Side-chain changes in a minibinder designed against an LpdD-like protein

The target, an LpdD-like chaperone-like domain-containing protein from Candidatus Scatomorpha (possibly one domain of it): MARVTLFRREVLGFPITAAVTRAGDDLLVQVAGGCREHIGSVSTARFENGELKIDSLLLPHHRDDVVGDKFAKALAERSRATVTVVCGIHFDSPGRDGIREIVECTDSLLEDILSSDVISDK

The starting design, an 88-residue minibinder: NLSPAEQEFVDVQIYIIENEAQDIEKKDKSKKAKALAEVYRKIMDNDVEEMAKVFREEGGDKDAAHKKYNKVFDEKAKKLYEEALKKL

This is the structural model for those sequences.
Amino acid sequence: MARVTLFRREVLGFPITAAVTRAGDDLLVQVAGGCREHIGSVSTARFENGELKIDSLLLPHHRDDVVGDKFAKALAERSRATVTVVCGIHFDSPGRDGIREIVECTDSLLEDILSSDVISDK
Amino acid sequence: NLSPAEQEFVDVQIYIIENEAQDIEKKDKSKKAKALAEVYRKIMDNDVEEMAKVFREEGGDKDAAHKKYNKVFDEKAKKLYEEALKKL
């Protein structure tokens, strides 16, 4: 069974978590949080012929790919492996400035992962 | 194509607009609210170059670009919504 490493930040009174699982050299990541959990997007990034490629699946009227794509790209660039991110973040009426705070929180969460042993392991 | 910084700014605006469209639909099930949410999504789908242009005009300053694009978005949404209401 692959080890799951958990990362957590809080914003607007609710947690956002990332659960990172290694699948061999590859990564599976779930980013979830806010006041309702759901799945809004699946993002997968990998290298093909030395070029980073990303594909995303979106559920209707969800733009969690904004966060999911960012995680997949950054983690694949660092690990040089395939990274698949499942993302579902929902806050009730956060406002435009609130959405910016949520994105900043996810940026901090991503930095926590990037600096961790799960990624920087030789 | 957009620079990485331009793409990031655009992605945040898209996330904002979709979230607001969802809030509109959640709070109000009327034909008017549905029309407004549809206007929001139409702008989201078609305004990427304007978002990037605002970001460049503000010299890559995310805060300034955000405030400026809010005004641009609100003006477009008002015009399109007024037009949509005439058809209800």
């Amino acid at each position: 069974m692959a080890r799951v490493t958990l990362f957590r930040r809080e914003v607007l009174g609710f947690p956002i978590t990332a659960a990172v699982t290694r699948a061999g050299d590859d990564l599976l990541v779930q980013v979830a949080g806010g006041c309702r959990e759901h799945i809004g997007s699946v993002s997968t990034a990998r290298f093909e012929n030395g070029e980073l490629k990303i594909d995303s699946l979106l559920l209707p009227h969800h733009r969690d790919d904004v966060v999911g794509d960012k995680f997949a790209k950054a983690l694949a660039e660092r690990s040089r492996a395939t990274v698949t991110v499942v993302c579902g973040i929902h806050f009730d009426s956060p406002g435009r400035d609130g959405i910016r705070e949520i994105v900043e929180c996810t940026d901090s969460l991503l930095e926590d992962i990037l600096s961790s042993d799960v990624i920087s392991d030789k | 194509n957009l620079s990485p910084a331009e793409q990031e700014f655009v992605d945040v605006q898209i996330y904002i607009i979709e979230n607001e469209a969802q809030d509109i639909e959640k709070k109000d099930k009327s034909k008017k609210a549905k029309a407004l949410a549809e206007v929001y999504r139409k702008i989201m789908d078609n305004d990427v170059e304007e978002m990037a242009k605002v970001f460049r005009e503000e010299g890559g300053d995310k805060d300034a670009a955000h405030k400026k694009y809010n005004k641009v978005f609100d003006e477009k949404a008002k015009k399109l919504y007024e037009e949509a209401l005439k058809k209800l």

The site combined two helical stretches of the target with neighbouring loops. Target Val66, Val67, Ile99 and Val103 formed a hydrophobic patch, bordered by His61 and Arg63, the Asp92–Ser93 loop, and the positively charged Arg96 and Arg100. The binder's first helix covered the patch and reached the loops, its second touched target His61, and its third faced target Arg96 and Arg100.

All structures and outcomes here were computed, and none came from a binding experiment. Each trial changed binder residues in the parent, meaning the best design up to that point, and was judged against it.

Trial 1 combined Lys27Glu and Arg41Asn. Binder Lys27 had hydrogen-bonded to target Ser93, and Arg41 had rested against target His61. The variant scored far below the parent. The glutamate kept the hydrogen bond, but the asparagine made no lasting contact, and binder Asp11, Ile14 and Glu18 lost packing despite a new salt bridge from Glu18 to target Arg63. The long arginine may have helped seat this edge of the interface.

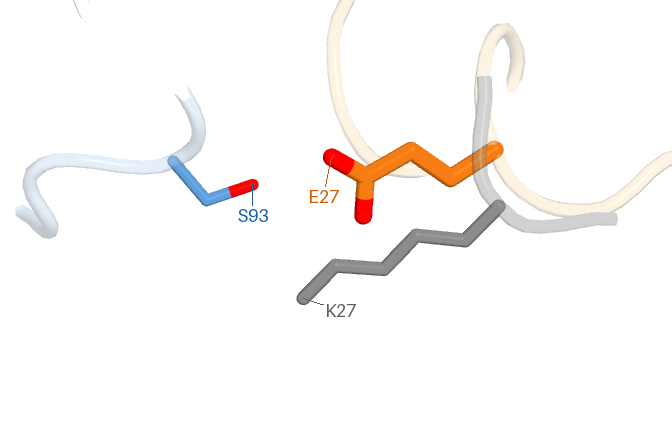
Lys27Glu beside target Ser93, with the old side chain in gray, the new one in orange and the target in blue. Throughout, dashed lines are the polar contacts of just the one model drawn; the text goes by what most predictions agree on, which may be fewer bonds.

Trial 2 made Glu8Lys and Phe73Trp. The glutamate had sat near the like charge of target Asp107, while the phenylalanine had grazed target Arg96. The result was a predicted loss. Binder Lys8 now paired with target Asp107, the tryptophan lay against target Arg96, and binder Lys62 bridged to target Glu104. Only the bond from binder Lys27 to target Ser93 disappeared, so the contacts did not readily explain the outcome.

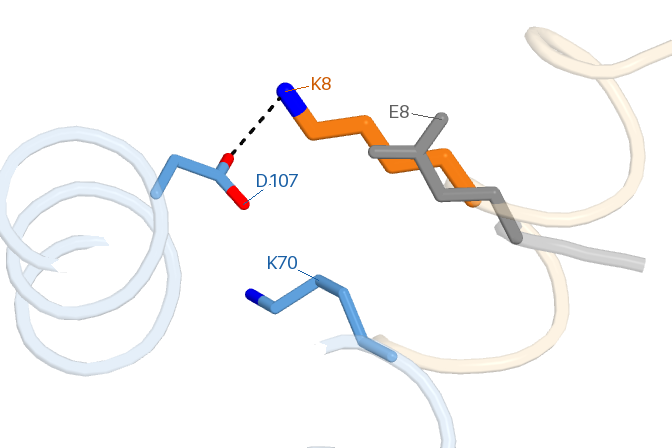
Glu8Lys with target Lys70 and Asp107.

In trial 3, Asn19Gln and Glu20Ala altered neighbours on the first helix. The asparagine had touched target Ile99, and the glutamate had lain against target Arg96 in a salt bridge. This design was expected to be a much weaker binder. It adopted a different pose, with the glutamine on target Lys70 and Val103 and the alanine out of regular contact. Losing the charge pair plausibly helped unseat it, though the longer amide could also have contributed.

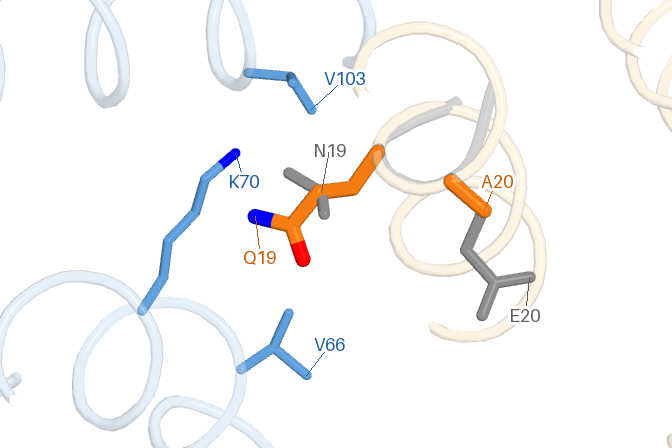
Asn19Gln and Glu20Ala with target Val66, Lys70 and Val103, the parent superimposed on the variant's pose.

Trial 4 introduced Lys26Arg and Lys27Leu. Binder Lys26 had formed a salt bridge with target Asp92, close to the positive target Arg36, and its neighbour had hydrogen-bonded to target Ser93. The pair scored above the parent and was carried forward. The arginine kept the bridge, packed against target Asp92 and took over the bond to Ser93, which the leucine only brushed. Binder Glu18 also reached target His62, although binder Asp23 came near the like charge of target Asp92. Arginine's broad guanidinium group can serve two partners at once, a likely benefit, but neither change was tested alone.

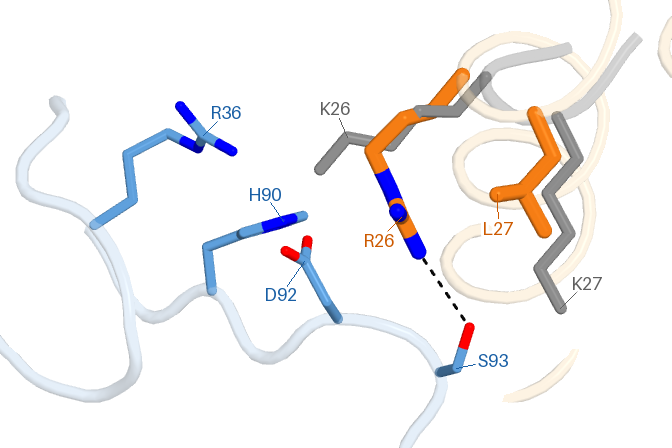
Lys26Arg and Lys27Leu with target Arg36, His90, Asp92 and Ser93.

Trial 5 placed Asp63Pro and Phe73Val in the third helix. The aspartate had bridged to target Arg100, and the phenylalanine had lightly touched target Arg96. A large predicted loss followed. The proline had no stable partner, the valine stayed marginal, and binder Tyr15 and Glu18 lost target Val67 and His62, respectively. A new bridge from binder Glu8 to target Lys70 did not compensate. Proline removed a charge and may also have strained the helix.

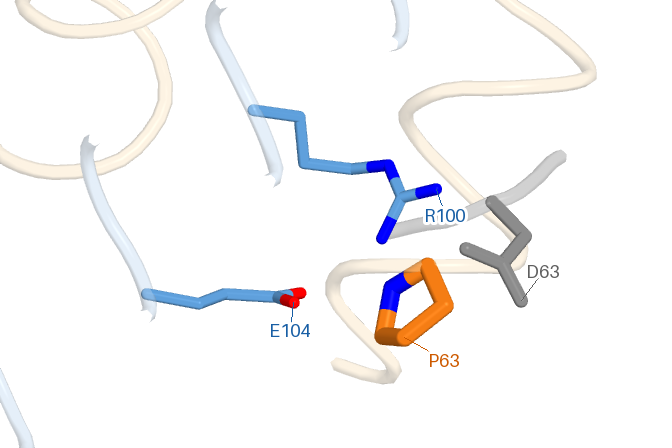
Asp63Pro with target Arg100 and Glu104.

Asp23Leu and Arg26Thr made up trial 6. Both old residues had hydrogen-bonded to target Ser93, the aspartate through that residue's backbone, and the arginine had paired with target Asp92. The variant was far inferior by the score, and it could not be placed reliably on the target. Leucine's side chain cannot hydrogen-bond and threonine is short and neutral, so the hold on this polar loop was probably lost.

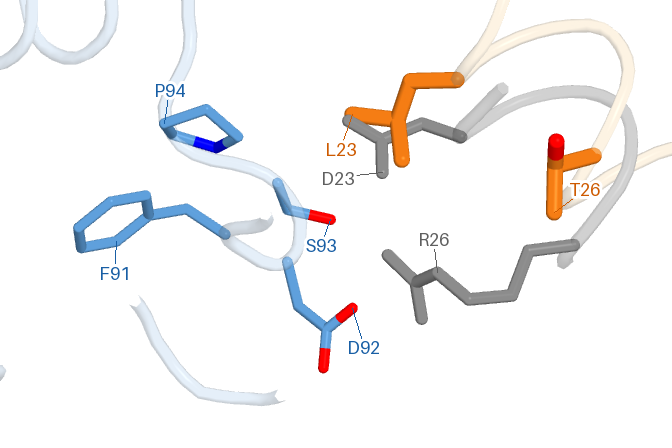
Asp23Leu and Arg26Thr with the target loop from Phe91 to Pro94.

Trial 7 paired Tyr15Leu with Glu20Ile. The tyrosine had spanned target Arg63, Val66, Val67, Ile99 and Val103, while the glutamate had bridged to target Arg96. Together the changes were expected to reduce affinity sharply. No dependable pose emerged. Leucine may have been too small to cover the patch as the ring had, but the simultaneous loss of the acid prevented a separate verdict.

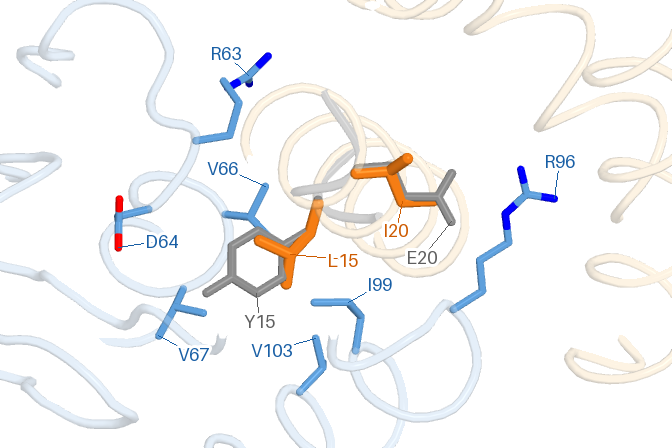
Tyr15Leu and Glu20Ile overlaid on the parent's pose, with target residues including Arg63, Val66, Arg96 and Ile99.

In trial 8 the changes were Asn19Thr and Gln22Arg. The asparagine had contacted target Ile99, and the glutamine had hydrogen-bonded to the backbone of target His61. The variant scored about level with the parent, which was retained. Both interactions survived, with added packing of the threonine on target Pro94 and the arginine on target His61. Binder Tyr15 and Glu18, however, lost target Val67 and His62, so gains and losses may have cancelled.

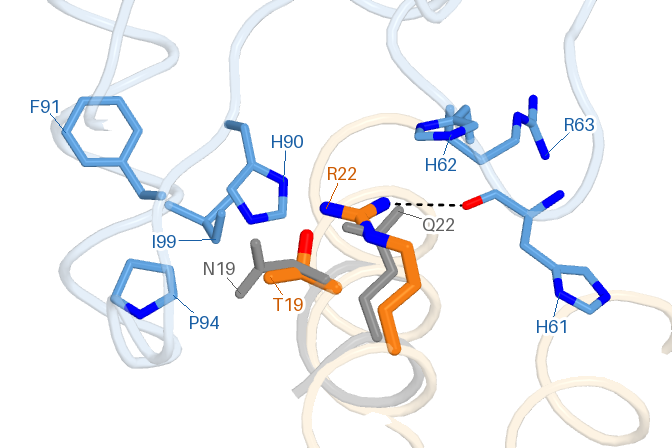
Gln22Arg and Asn19Thr with target residues including His61, His62, Pro94 and Ile99.

Trial 9 brought Ile16Lys and Asp63Trp. The isoleucine had nestled against target Arg96 and Ile99, and the aspartate had paired with target Arg100. This design scored far below the parent, and its position on the target was uncertain. Adding a positive charge while removing a negative one probably suited the two arginines poorly, and tryptophan's bulk may have added to the problem.

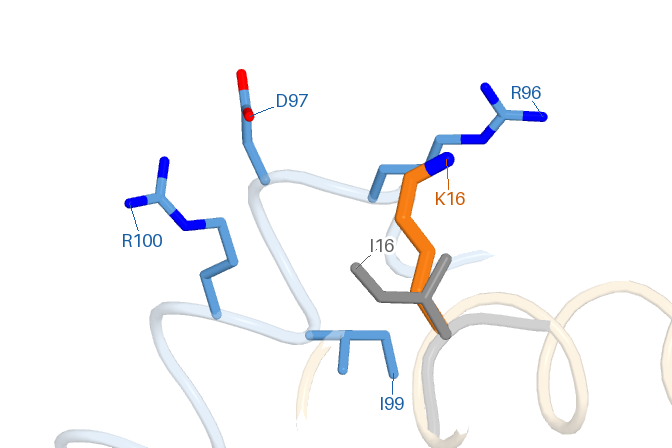
Ile16Lys overlaid on the parent's pose, with target Arg96, Asp97, Ile99 and Arg100.

Trial 10 tested Glu20Asp and Lys62Tyr. The glutamate had held target Arg96, whereas the lysine had scarcely reached target Arg100. The prediction was a large loss. The binder shifted to another pose, in which the aspartate had no consistent contact and the tyrosine met target His61, across the site. A shorter acid may have loosened the original arrangement while the new ring favored another.

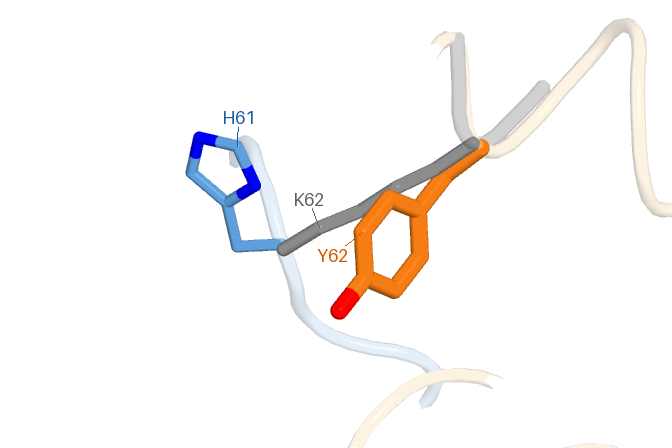
Lys62Tyr with target His61, the parent superimposed on the variant's pose.

Trial 11 joined Glu18Gln to Glu20Asp. Binder Glu18 had lain along target His61, His62 and Arg63, and binder Glu20 had bridged to target Arg96. The variant was expected to bind much more weakly, and it gave no trustworthy pose. Although both changes were chemically modest, one removed a charge and the other shortened a side chain, possibly weakening the attraction to two target arginines at once.

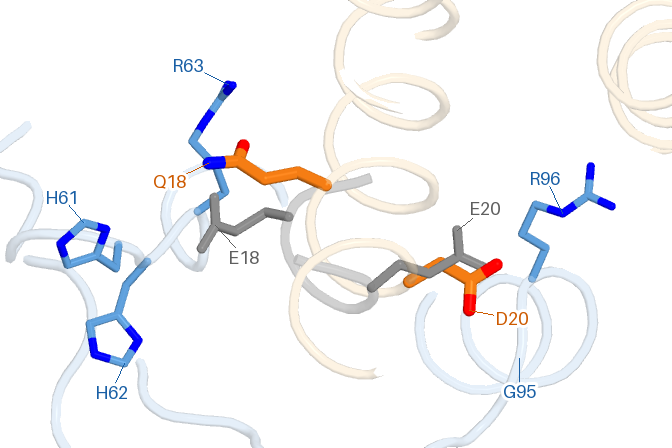
Glu18Gln and Glu20Asp with target His61, His62, Arg63, Gly95 and Arg96.

Glu18Tyr and Gln22Thr followed in trial 12. The glutamate had covered target His61 through Arg63, and the glutamine had bonded to the backbone of target His61. By the score, the design was far inferior. The tyrosine touched only target Arg63, the threonine fell out of contact, and binder Val12 left target Val103. Threonine probably lacked the reach that had let both glutamine and arginine bond to the backbone.

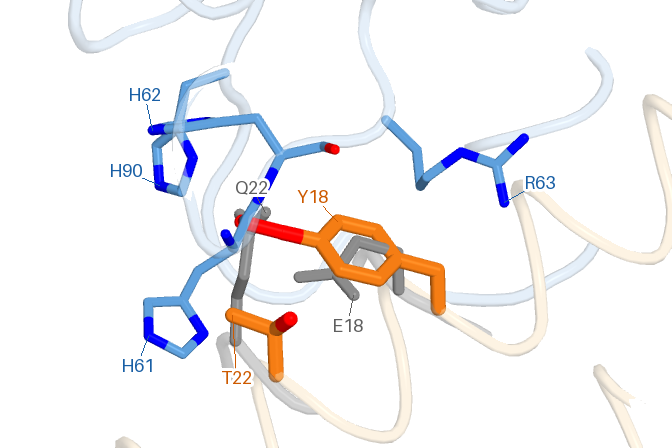
Glu18Tyr and Gln22Thr with target His61, His62, Arg63 and His90.

Trial 13 made Glu25Leu and Arg26Tyr. The glutamate had just skimmed target His61, while the arginine had engaged target Asp92 and Ser93. The pair was expected to reduce affinity greatly. The leucine found no steady partner, and the tyrosine leaned on target Arg36 instead of the Asp92–Ser93 loop. Binder Arg41 gained a hydrogen bond to target His61, apparently too little to offset this. As in trial 6, the result was consistent with a need for positive charge at binder position 26.

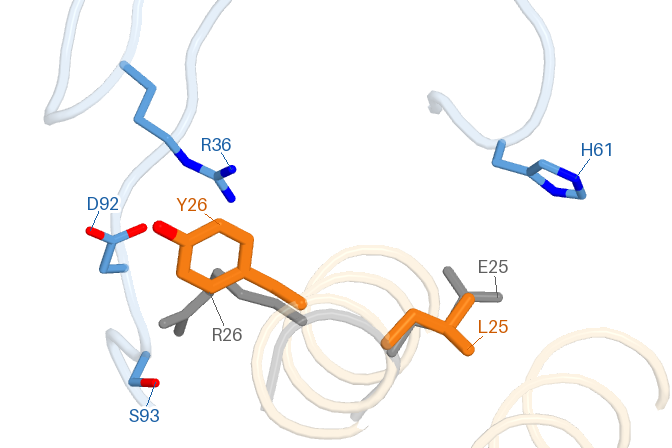
Arg26Tyr and Glu25Leu with target Arg36, His61, Asp92 and Ser93.

Trial 14 combined Leu27Ala and Arg41Phe. The leucine had made glancing contact with target Ser93, and the arginine had rested on target His61. The variant scored far below the parent, with no well-defined placement. A role for binder Arg41 would fit both this result and trial 1, but position 27 changed on both occasions, leaving the cause open.

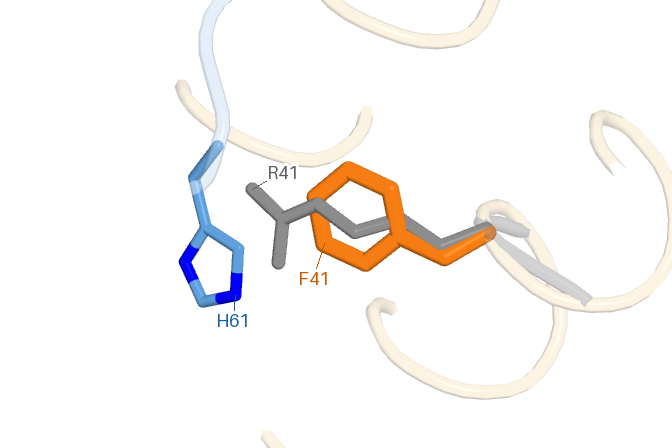
Arg41Phe overlaid on the parent's pose, beside target His61.

In trial 15, Glu20Asp accompanied His66Met. The glutamate had paired with target Arg96, and the histidine had packed against target Arg96 and Arg100 while hydrogen-bonding to Asp97. The outcome was a large predicted loss. Here the aspartate kept the salt bridge, and binder Arg41 gained a bond to target His61, but the methionine only grazed target Asp97 and Arg100. A flat ring with a polar group seemed to suit that spot better than a flexible, nonpolar chain, though the shorter acid may have shared the blame.

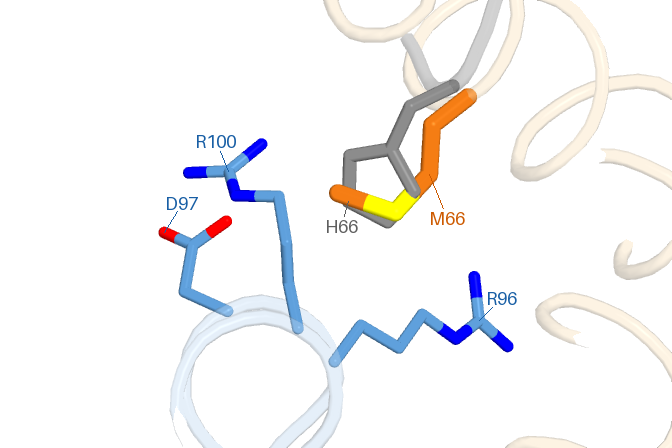
His66Met with target Arg96, Asp97 and Arg100.

Trial 16 introduced Glu8Gln and Glu20Leu. The first glutamate had been near target Asp107, and the second had bridged to target Arg96. A much weaker binder was predicted. The glutamine removed the like-charge pairing, and the leucine settled against target Gly95, Arg96 and Ile99. However, the salt bridge was gone, binder His66 lost its bond to target Asp97, and binder Val12 and Glu18 lost packing. Hydrophobic contact was apparently no substitute for the charge pair.

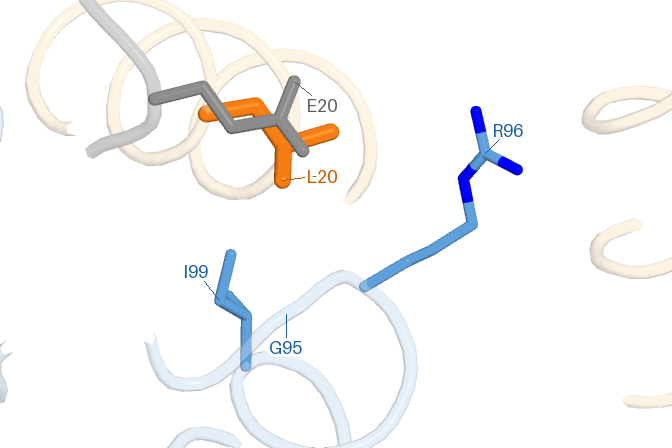
Glu20Leu with target Gly95, Arg96 and Ile99.

Trial 17 exchanged acids through Glu20Asp and Asp63Glu. The original residues had formed salt bridges with target Arg96 and Arg100, respectively. The design was far inferior to the parent by the score. Binder Asp20 retained its bridge, but binder Glu63 hardly touched target Arg100, and binder His66 lost its bond to target Asp97. Since the charges were unchanged, side-chain length and geometry probably mattered at one or both positions.

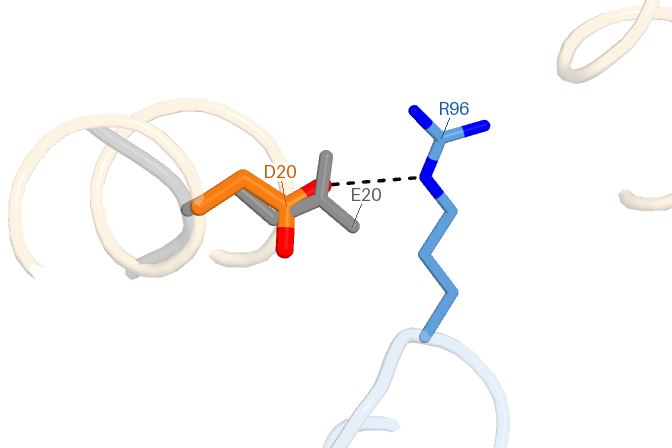
Glu20Asp beside target Arg96.

Trial 18 paired Glu25Asp with His66Tyr. The glutamate had brushed target His61, and the histidine had lain against target Arg96 and Arg100 with a hydrogen bond to Asp97. The result was a predicted gain, and both changes were kept. The tyrosine preserved those contacts and added a bond to the backbone of target Asp97, although binder Asn70 lost its bond to target Arg96. The aspartate remained peripheral, so the longer, hydroxyl-tipped ring was a plausible explanation, but no variant isolated it.

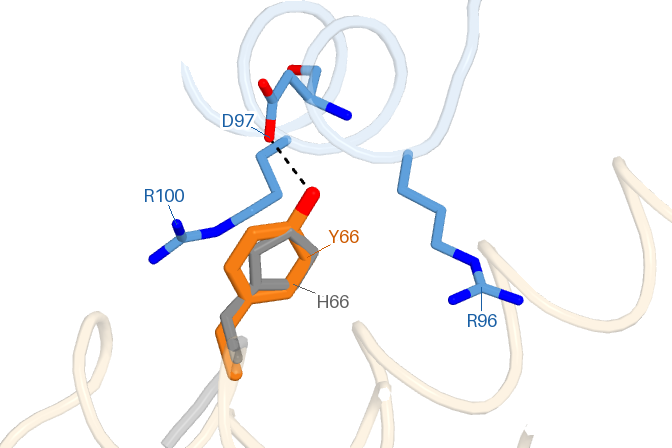
His66Tyr with target Arg96, Asp97 and Arg100.

The best design overall came from trial 18 and carried Glu25Asp, Lys26Arg, Lys27Leu and His66Tyr. It scored far above the starting design, and its interface was predicted with confidence.

Its sequence: NLSPAEQEFVDVQIYIIENEAQDIDRLDKSKKAKALAEVYRKIMDNDVEEMAKVFREEGGDKDAAYKKYNKVFDEKAKKLYEEALKKL

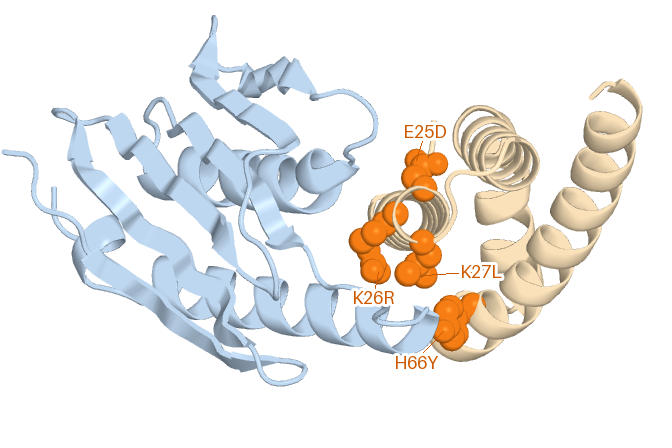
The final complex, with the target in pale blue, the binder in pale orange and the side chains that differ from the start as orange spheres.

Because every trial changed two residues, the preferences at single positions remained inferences. At the centre, the predictions favored keeping a large aromatic residue, binder Tyr15, over the target's hydrophobic patch, with nonpolar Ile16 beside it. Around target Arg96 and Arg100 they favored acids of particular lengths, binder Glu20 and Asp63, joined by the untested Asp74. They also favored a hydrogen-bonding ring at binder position 66, where tyrosine met both arginines and target Asp97.

At the target's Asp92–Ser93 loop, the predictions favored a long, positive hydrogen-bond donor, binder Arg26, together with polar Asp23. Near target His61 they favored keeping binder Glu18 and Arg41, with a long donor such as glutamine or arginine at position 22. They disfavored every variant that replaced binder Glu20 or Asp63, even with another acid, and those that traded the binder's salt bridges at the site for hydrophobic side chains.